User: This site sets acids and bases side by side, next to exposed aromatics and a glycine-containing loop. What does that ask of a binder?

Model: It asks for charges placed opposite their partners, nonpolar side chains that cover the greasy patches, and polar groups that can hydrogen-bond to exposed loop backbone. A charge in the wrong place is costly, because it gives up water and gains little in return.

User: The target is the SprT-like domain-containing protein from a marine metagenome, and the binder is a 90-residue minibinder. Here are the two starting sequences.

Target: MIKLKDLLVERIDYQDTAEQLVKDYGLRSKVKVGTVRGGNRGDYDWVKDIINLKKSYPSVKEFIVTVLHEIDHANDRKSMGWKKYEKEYQKAGDIAVNKGRDFHDDNAFEEKAEKWARKEYSRKWKRKFS
Starting binder: MTEVERLVAELRRALDEAERLLARYPDIPGAELIAENLRKNRRIYEFDAAHVDEVVNPEVDARLLRFKIRNAKGLSEVILRRAEEARRAA

Computed backbone of the complex, before any changes:
Amino acid sequence: MIKLKDLLVERIDYQDTAEQLVKDYGLRSKVKVGTVRGGNRGDYDWVKDIINLKKSYPSVKEFIVTVLHEIDHANDRKSMGWKKYEKEYQKAGDIAVNKGRDFHDDNAFEEKAEKWARKEYSRKWKRKFS
Amino acid sequence: MTEVERLVAELRRALDEAERLLARYPDIPGAELIAENLRKNRRIYEFDAAHVDEVVNPEVDARLLRFKIRNAKGLSEVILRRAEEARRAA
């Protein structure tokens, strides 16, 4: 017997759901579901404005948080333009590395995106996707 | 050789160099933090190398690899700088 919970997990179309979230935040970013390298949950191509997502996630929550995390990058790119965003992202990564920390994981843009994404999930999306 | 394959090889070399430098200068300030960072990135490199044939978006894959290379090369520069600073302070 297939439980309702299992059906809901299997019925979430990551592509369509992420595209709707992107639209809800006023963005035109493209979404690609596939392989994401570097051990990352998701990834953002700021030159082409593409959000890259994995084919599976441990939970619906972690999927939505990941999409929101990448949406925050897309918002910054839209606000700054991609050339300035790239320069500032690299500057923030270099600051982290100068402290002996990780260019990506300890990047101020990554820390902001993760904090916003988890807060935004709880504020706006938890009820719909939990 | 694909761009992703070339960058994976470059990442290996950048990690090897940073690890070599840390072994040479193990007493610099922050050595253990840098060692932890390098160990984490070595594991990520091993994942990327094992999955080199699973390219979905080669431009994105390449950018992520370039950031990891920048991280490893930046840590090498930090190690050298702190070793020189320690030498001058002696």
């Amino acid at each position: 017997m297939i439980k309702l919970k299992d059906l809901l997990v299997e019925r979430i179309d990551y592509q369509d759901t992420a595209e709707q979230l992107v639209k809800d935040y006023g963005l035109r970013s493209k979404v690609k579901v596939g392989t994401v390298r570097g051990g990352n949950r998701g990834d953002y191509d700021w030159v082409k404005d593409i959000i890259n997502l994995k084919k599976s996630y441990p939970s619906v929550k972690e999927f939505i948080v990941t999409v929101l995390h990448e949406i925050d990058h897309a918002n910054d790119r839209k606000s700054m333009g991609w050339k300035k965003y790239e320069k500032e992202y690299q500057k923030a990564g270099d600051i982290a590395v100068n402290k002996g920390r990780d260019f990506h994981d300890d990047n101020a843009f990554e820390e902001k995106a993760e904090k916003w994404a988890r807060k935004e999930y709880s504020r706006k999306w938890k009820r719909k996707f939990s | 050789m694909t761009e992703v394959e070339r960058l994976v090889a470059e990442l290996r070399r950048a990690l090897d160099e940073a690890e070599r430098l840390l072994a040479r200068y193990p007493d610099i300030p922050g050595a253990e933090l840098i060692a932890e960072n390098l160990r984490k990135n070595r594991r990520i490199y091993e994942f990327d190398a094992a999955h080199v044939d699973e390219v979905v978006n080669p431009e994105v894959d390449a950018r992520l690899l370039r950031f990891k290379i920048r991280n490893a090369k930046g840590l090498s520069e930090v190690i050298l700088r702190r070793a020189e600073e320690a030498r001058r302070a002696a």

Model: The structures and binding outcomes we discuss are all computed estimates, and only experiments could confirm them. I'll call the best design so far "the parent"; at first, that is the starting binder.

User: Binder Asp61, on helix 3, packs on target Arg37 and forms a salt bridge with it. Does aspartate 61 to glutamate undermine what the parent already does well?

Model: No, it is predicted to build on it, with a plain gain, so this variant becomes the parent. Glu61 keeps the negative charge and the salt bridge to Arg37. Some contacts around it are lost, including Leu64 against target Asp43, so the contacts don't really explain the gain.

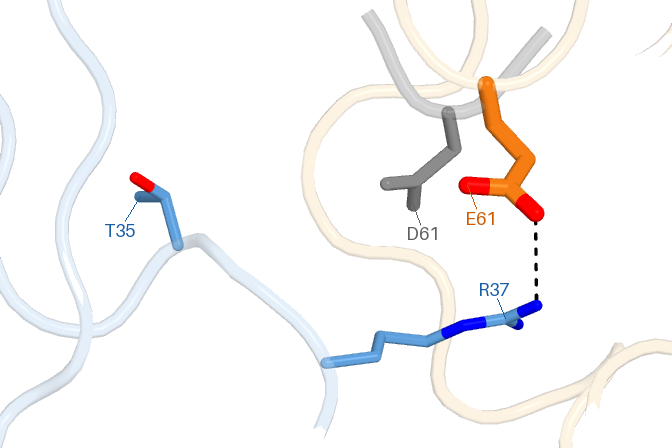
Close-up of aspartate 61 to glutamate, with the old side chain gray, the new one orange, and target Thr35 and Arg37 in blue. In every panel, a dashed line is a polar contact in that particular model; the description keeps to bonds found in a majority of the models.

User: Imagine a version that differs from the parent only by valine 60 to isoleucine and arginine 63 to lysine, both on helix 3. How would its affinity compare?

Model: Much higher, by prediction, and both mutations carry forward. Val60 packed on target Asp45; Ile60 also reaches Trp46. Arg63 paired with Asp45, whereas Lys63 pairs with Glu86 and packs on Trp46 and Val47. Isoleucine's extra nonpolar surface probably suits the tryptophan, but the two mutations came together, so neither can claim the gain.

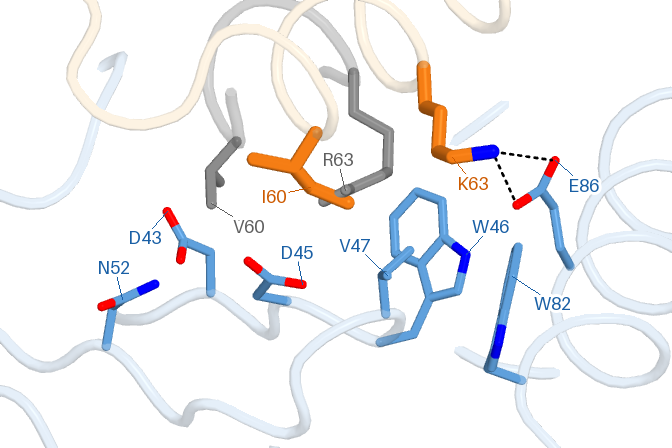
Close-up of valine 60 to isoleucine and arginine 63 to lysine, with target Asp43, Asp45, Trp46, Val47, Asn52, Trp82 and Glu86.

User: I was wondering whether lysine 63 to arginine, on its own, makes this a weaker binder.

Model: Yes, a weaker one is predicted, so Lys63 stays. Arg63 still packs on target Trp46, but it pairs with Asp43 and gives up Glu86 and Val47. The positive charge is the same, so the likely difference is which acid it finds and what it covers.

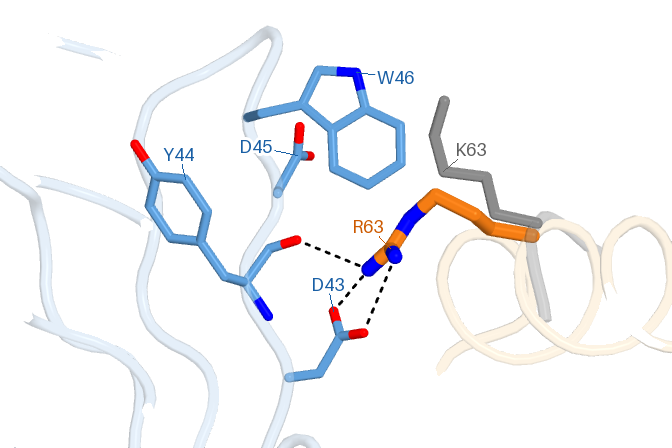
Close-up of lysine 63 to arginine, the old binder laid onto the new pose, with target Asp43, Tyr44, Asp45 and Trp46.

User: Tell me plainly whether lysine 40 to asparagine, glutamate 61 to glutamine and valine 78 to phenylalanine, taken together, help or harm binding.

Model: They harm it badly, according to the prediction, and the parent stands. In the parent, Lys40 on helix 2 pairs with target Asp102 and Asp105, Glu61 pairs with Arg37, and Val78 packs on Asn98. The variant has no reliable modelled pose, so its new contacts can't be read. Two charged partners are gone, which plausibly hurts, though the blame can't be divided.

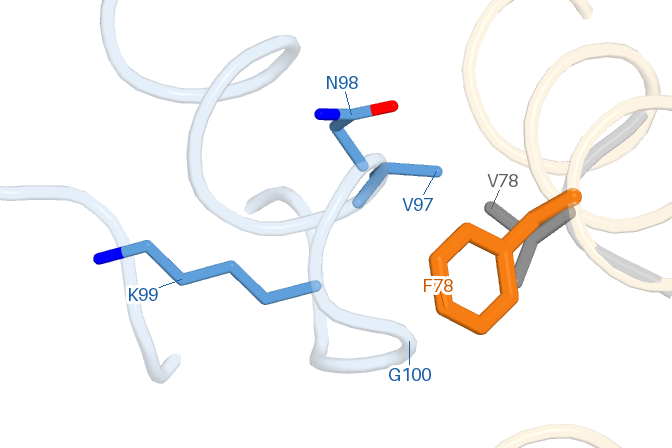
Close-up of valine 78 to phenylalanine, the variant laid onto the earlier design's pose, with target Val97, Asn98, Lys99 and Gly100.

User: Does glutamate 61 to aspartate, alone, undermine what the parent does well?

Model: Yes, severely, in the prediction, so Glu61 stays. Asp61 still pairs with target Arg37 and even packs on it. The losses are elsewhere: Ile60 leaves Trp46, Lys63 leaves Val47, and Asn37 leaves Asp102. The shorter acid may suit these neighbors less well, but the contacts don't fully account for so large a drop.

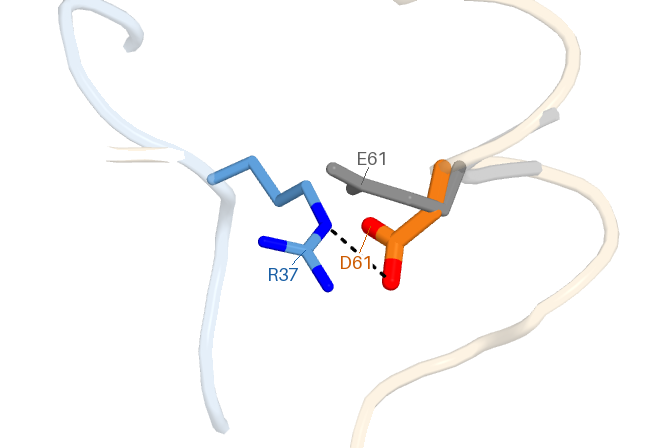
Close-up of glutamate 61 to aspartate, the old binder laid onto the new pose, with target Arg37.

User: Now picture the parent with isoleucine 60 to valine and glutamate 61 to aspartate. How would its affinity compare?

Model: Far lower, by prediction, and neither mutation is kept. Val60 packs on target Asp43 instead of Asp45 and Trp46, and Lys40 loses its salt bridge to Asp102. Aspartate 61 alone was already predicted to be very costly, so valine's share is unknown.

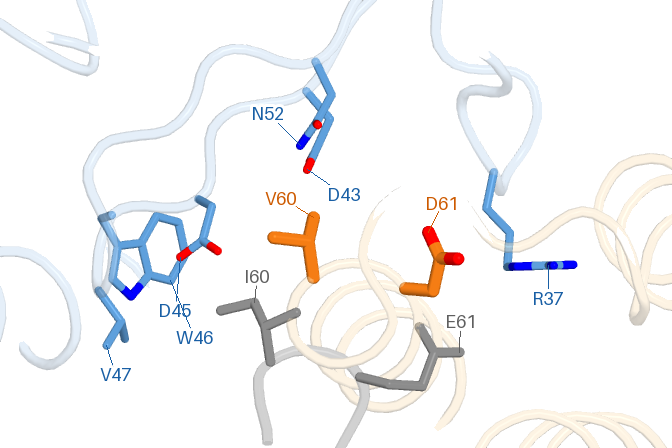
Close-up of isoleucine 60 to valine and glutamate 61 to aspartate, with target Arg37, Asp43, Asp45, Trp46, Val47 and Asn52.

User: Might leucine 33 to methionine, asparagine 37 to histidine and arginine 70 to phenylalanine make a weaker binder?

Model: Yes, a much weaker one is expected, and the parent is unchanged. On helix 2, Leu33 lies lightly against target Gly100 and Arg101, while Asn37 hydrogen-bonds to the backbone of Arg101. On helix 3, Arg70 pairs with Asp94. The new pose is too uncertain to interpret; losing the charge opposite Asp94 is one plausible cost among three changes.

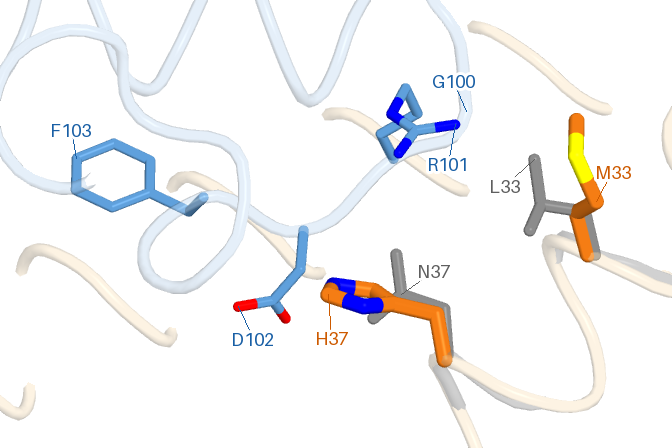
Close-up of leucine 33 to methionine and asparagine 37 to histidine, the variant laid onto the earlier design's pose, with target Gly100, Arg101, Asp102 and Phe103.

User: Do leucine 33 to isoleucine and phenylalanine 47 to histidine, both on helix 2, help or harm?

Model: Neither, really: predicted binding is about the same, and the parent is retained. Ile33 keeps the light touch on target Gly100 and Arg101. Phe47 packs on Arg37 and Gly38, and His47 keeps only Gly38. Isoleucine is as nonpolar as leucine, and histidine is still a flat ring, which may be why little changes.

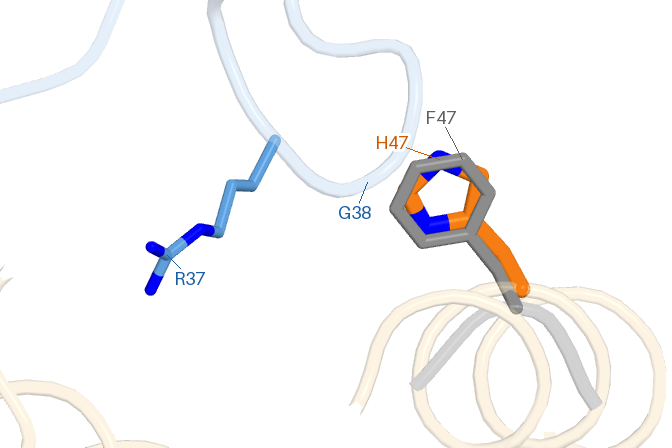
Close-up of phenylalanine 47 to histidine, with target Arg37 and Gly38.

User: Do isoleucine 34 to leucine, phenylalanine 67 to leucine and glycine 74 to aspartate undermine the parent's strengths?

Model: Yes, heavily, by prediction, and none is carried forward. Phe67 sits among target Trp46, Tyr89, Gln90 and Phe103, while Ile34 and Gly74 make only slight contact with Gly100 and Val97. No trustworthy pose emerges for the variant. Leucine can't offer an aromatic ring to that cluster, a likely loss, but the three mutations aren't separated.

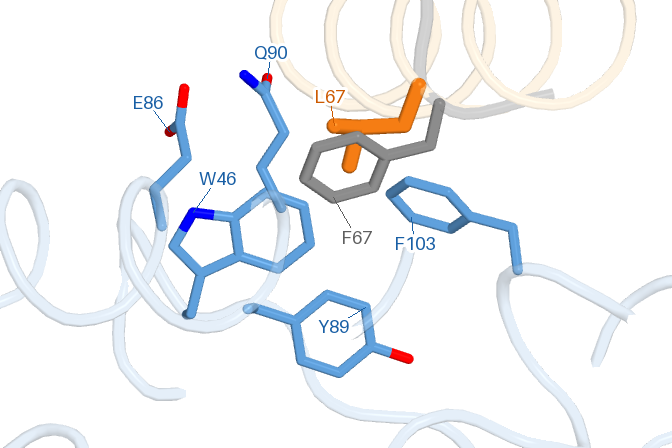
Close-up of phenylalanine 67 to leucine, the variant laid onto the earlier design's pose, with target Trp46, Glu86, Tyr89, Gln90 and Phe103.

User: Suppose the parent takes leucine 33 to tyrosine, valine 78 to isoleucine and arginine 81 to proline. What happens to affinity?

Model: It is predicted to fall a long way, so the parent holds. Val78 packs on target Asn98, and Arg81 hydrogen-bonds to that residue's side chain and backbone. The variant's contacts can't be modelled with confidence. Proline can't make those hydrogen bonds and tends to disrupt helices, so it is a reasonable suspect, though not an isolated one.

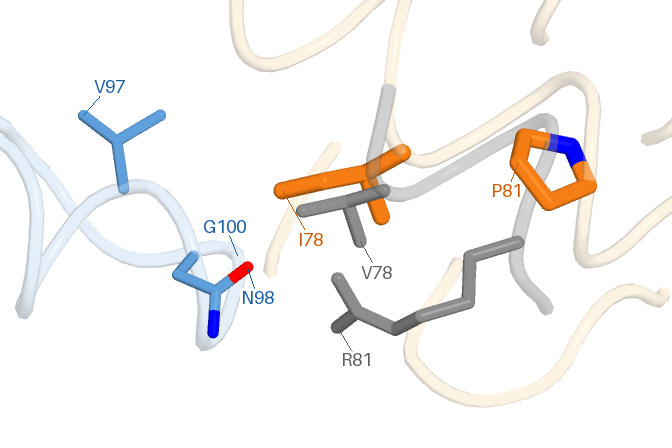
Close-up of valine 78 to isoleucine and arginine 81 to proline, with target Val97, Asn98 and Gly100.

User: Would isoleucine 60 to alanine, glutamate 61 to aspartate and leucine 64 to glutamine give a weaker binder?

Model: Yes, a far weaker one by prediction, and all three are dropped. Ala60 only grazes target Thr35, Asp43 and Asn52, where Ile60 packed on Asp45 and Trp46. Gln64 trades Leu64's packing on Trp46 for a hydrogen bond to Asp43. Less nonpolar cover probably hurts, but aspartate 61 was already predicted to be costly alone.

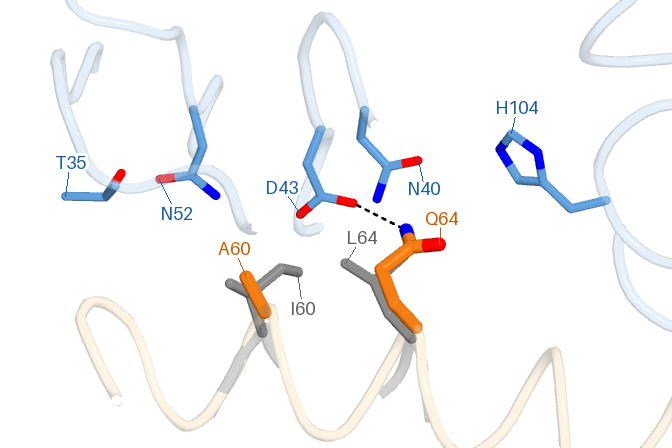
Close-up of isoleucine 60 to alanine and leucine 64 to glutamine, the old binder laid onto the new pose, with target Thr35, Asn40, Asp43, Asn52 and His104.

User: Asparagine 57 to arginine, asparagine 71 to tyrosine and valine 78 to glutamine: help or harm?

Model: Serious harm, the prediction says, and the parent stays. Asn57, in the loop before helix 3, hydrogen-bonds to target Asp45. Asn71 hydrogen-bonds to Asp102 and packs on Val97 and Phe103, and Val78 packs on Asn98. With no dependable pose, the replacements can't be judged one by one. Bulky tyrosine may not fit asparagine's place.

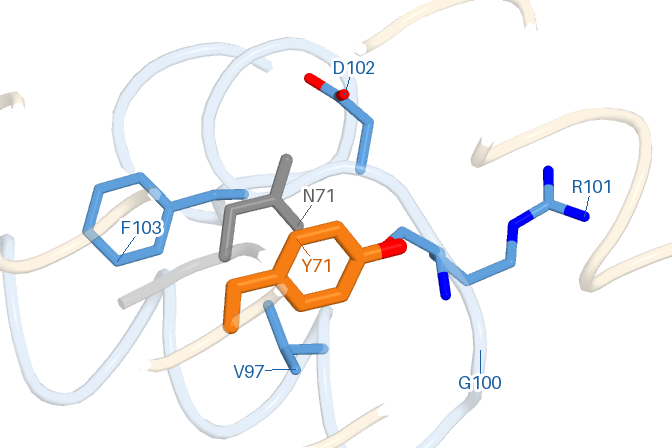
Close-up of asparagine 71 to tyrosine, with target Val97, Gly100, Arg101, Asp102 and Phe103.

User: Do lysine 40 to arginine, asparagine 41 to isoleucine and phenylalanine 47 to tryptophan, all on helix 2, undermine the parent?

Model: Yes, they are predicted to weaken it plainly, so it is kept as it was. Arg40 only skims target Asp102 and Asp105, which Lys40 had paired with. Ile41 loses Asn41's hydrogen bond to Asp102, as a nonpolar side chain must. Trp47 still packs on Arg37 and Gly38, so the weaker polar contacts are the likelier cause.

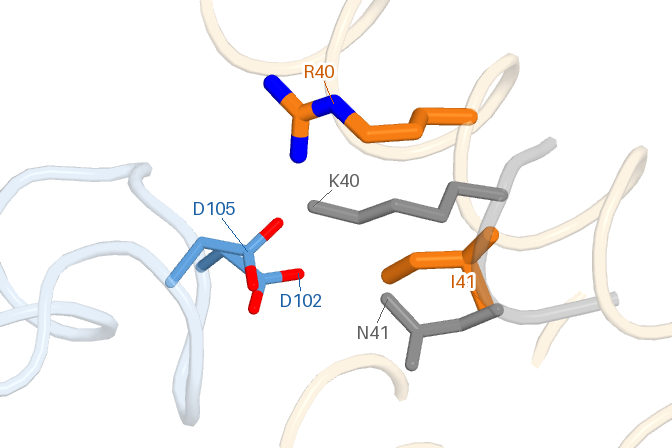
Close-up of lysine 40 to arginine and asparagine 41 to isoleucine, with target Asp102 and Asp105.

User: And a version with asparagine 37 to phenylalanine, phenylalanine 47 to glutamine and isoleucine 60 to glutamine?

Model: Much lower affinity is predicted, and the parent remains. Phe37 can't replace Asn37's side-chain hydrogen bond to the backbone of target Arg101, and Gln60 puts a polar group where Ile60 packed on Asp45 and Trp46. Those swaps of character plausibly hurt, but the pose is unreliable and the effects are inseparable.

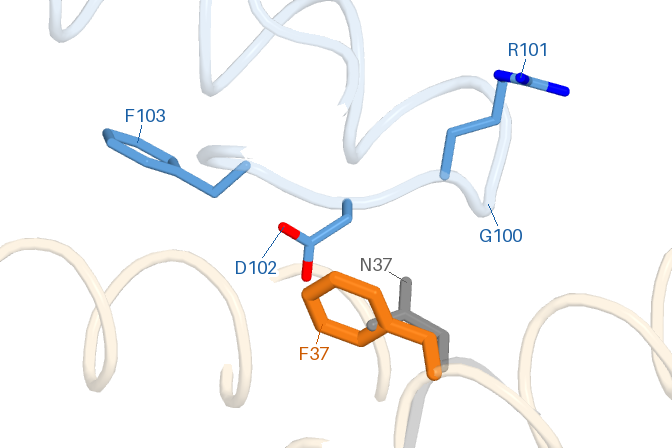
Close-up of asparagine 37 to phenylalanine, the variant laid onto the earlier design's pose, with target Gly100, Arg101, Asp102 and Phe103.

User: Would aspartate 48 to methionine, glutamate 61 to aspartate and lysine 63 to arginine together weaken the binder?

Model: Not weaker; stronger, in the prediction, by a plain margin. This variant becomes the parent. Asp48, on helix 2, had no steady target contact, and Met48 lies only lightly against Arg37. Asp61 keeps the Arg37 salt bridge, and Arg63 now pairs with both Asp43 and Asp45. Aspartate 61 and arginine 63 were each predicted to be worse alone, so their effect seems to depend on context, and methionine's share is unknown.

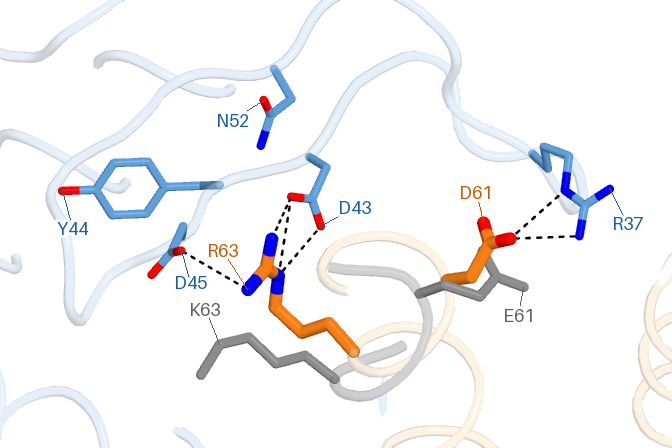
Close-up of glutamate 61 to aspartate and lysine 63 to arginine, the old binder laid onto the new pose, with target Arg37, Asp43, Tyr44, Asp45 and Asn52.

User: Do asparagine 57 to aspartate and isoleucine 60 to valine help or harm this parent?

Model: Neither, really: about equal binding is predicted, so the parent is kept. Asn57's hydrogen bond to the backbone of target Thr35 gives way to Asp57 packing on that residue. Val60 still covers Val36, Asp43 and Asn52, and adds Thr35. Both side chains at 60 are nonpolar and similar in shape, which fits the small change.

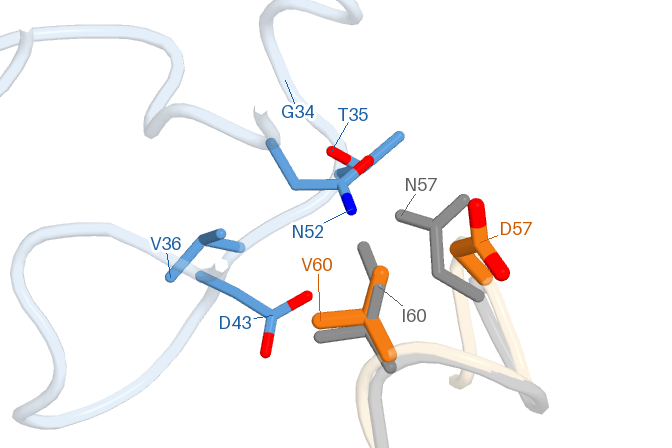
Close-up of asparagine 57 to aspartate and isoleucine 60 to valine, with target Gly34, Thr35, Val36, Asp43 and Asn52.

User: So which design ends up best?

Model: The parent carrying methionine 48, aspartate 61 and arginine 63. It is predicted to bind far better than the start, and its modelled interface is confident. Positions 61 and 63 are back to their original residues, so only aspartate 48 to methionine and valine 60 to isoleucine separate it from the starting binder.

Final binder: MTEVERLVAELRRALDEAERLLARYPDIPGAELIAENLRKNRRIYEFMAAHVDEVVNPEIDARLLRFKIRNAKGLSEVILRRAEEARRAA

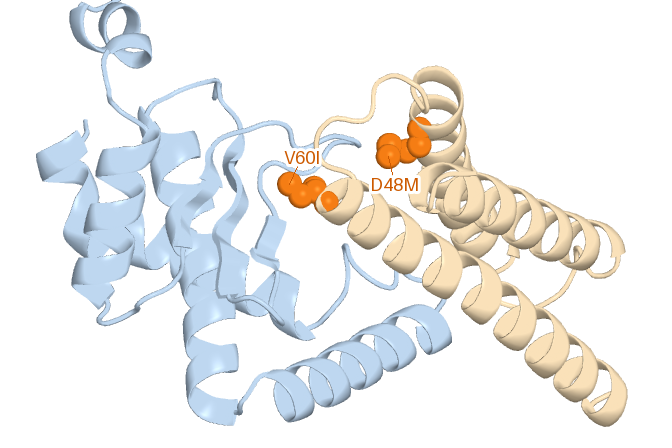
The whole final complex, target pale blue and binder pale orange, with the side chains that differ from the start as orange spheres.

User: What, then, does this target want from a binder?

Model: The predictions favor a nonpolar side chain at 60, isoleucine or perhaps valine; the variants with alanine or glutamine there fared badly, though always alongside other mutations. Position 61 wants an acid for target Arg37, and 63 a base for the nearby acids. Those two are best chosen together, since aspartate 61 is predicted to do poorly beside lysine 63 but well in the final design with arginine 63.

Phe67 offers an aromatic ring to target Trp46, Tyr89 and Phe103, and Arg70 a positive charge to Asp94. Lys68 pairs with Asp102 and Asp105. Asn37 and Asn71 hydrogen-bond to loop backbone, while Leu33, Leu75 and Val78 give modest nonpolar cover near Gly100, Val97 and Asn98. Position 47 looks more tolerant, since histidine there, with isoleucine 33, is predicted to cost little.

What to avoid, more tentatively because these mutations were only tried in groups, is removing the charges at 40, 61 or 70, replacing Asn37 or Asn71 with bulky rings, changing Val78, or putting proline at 81.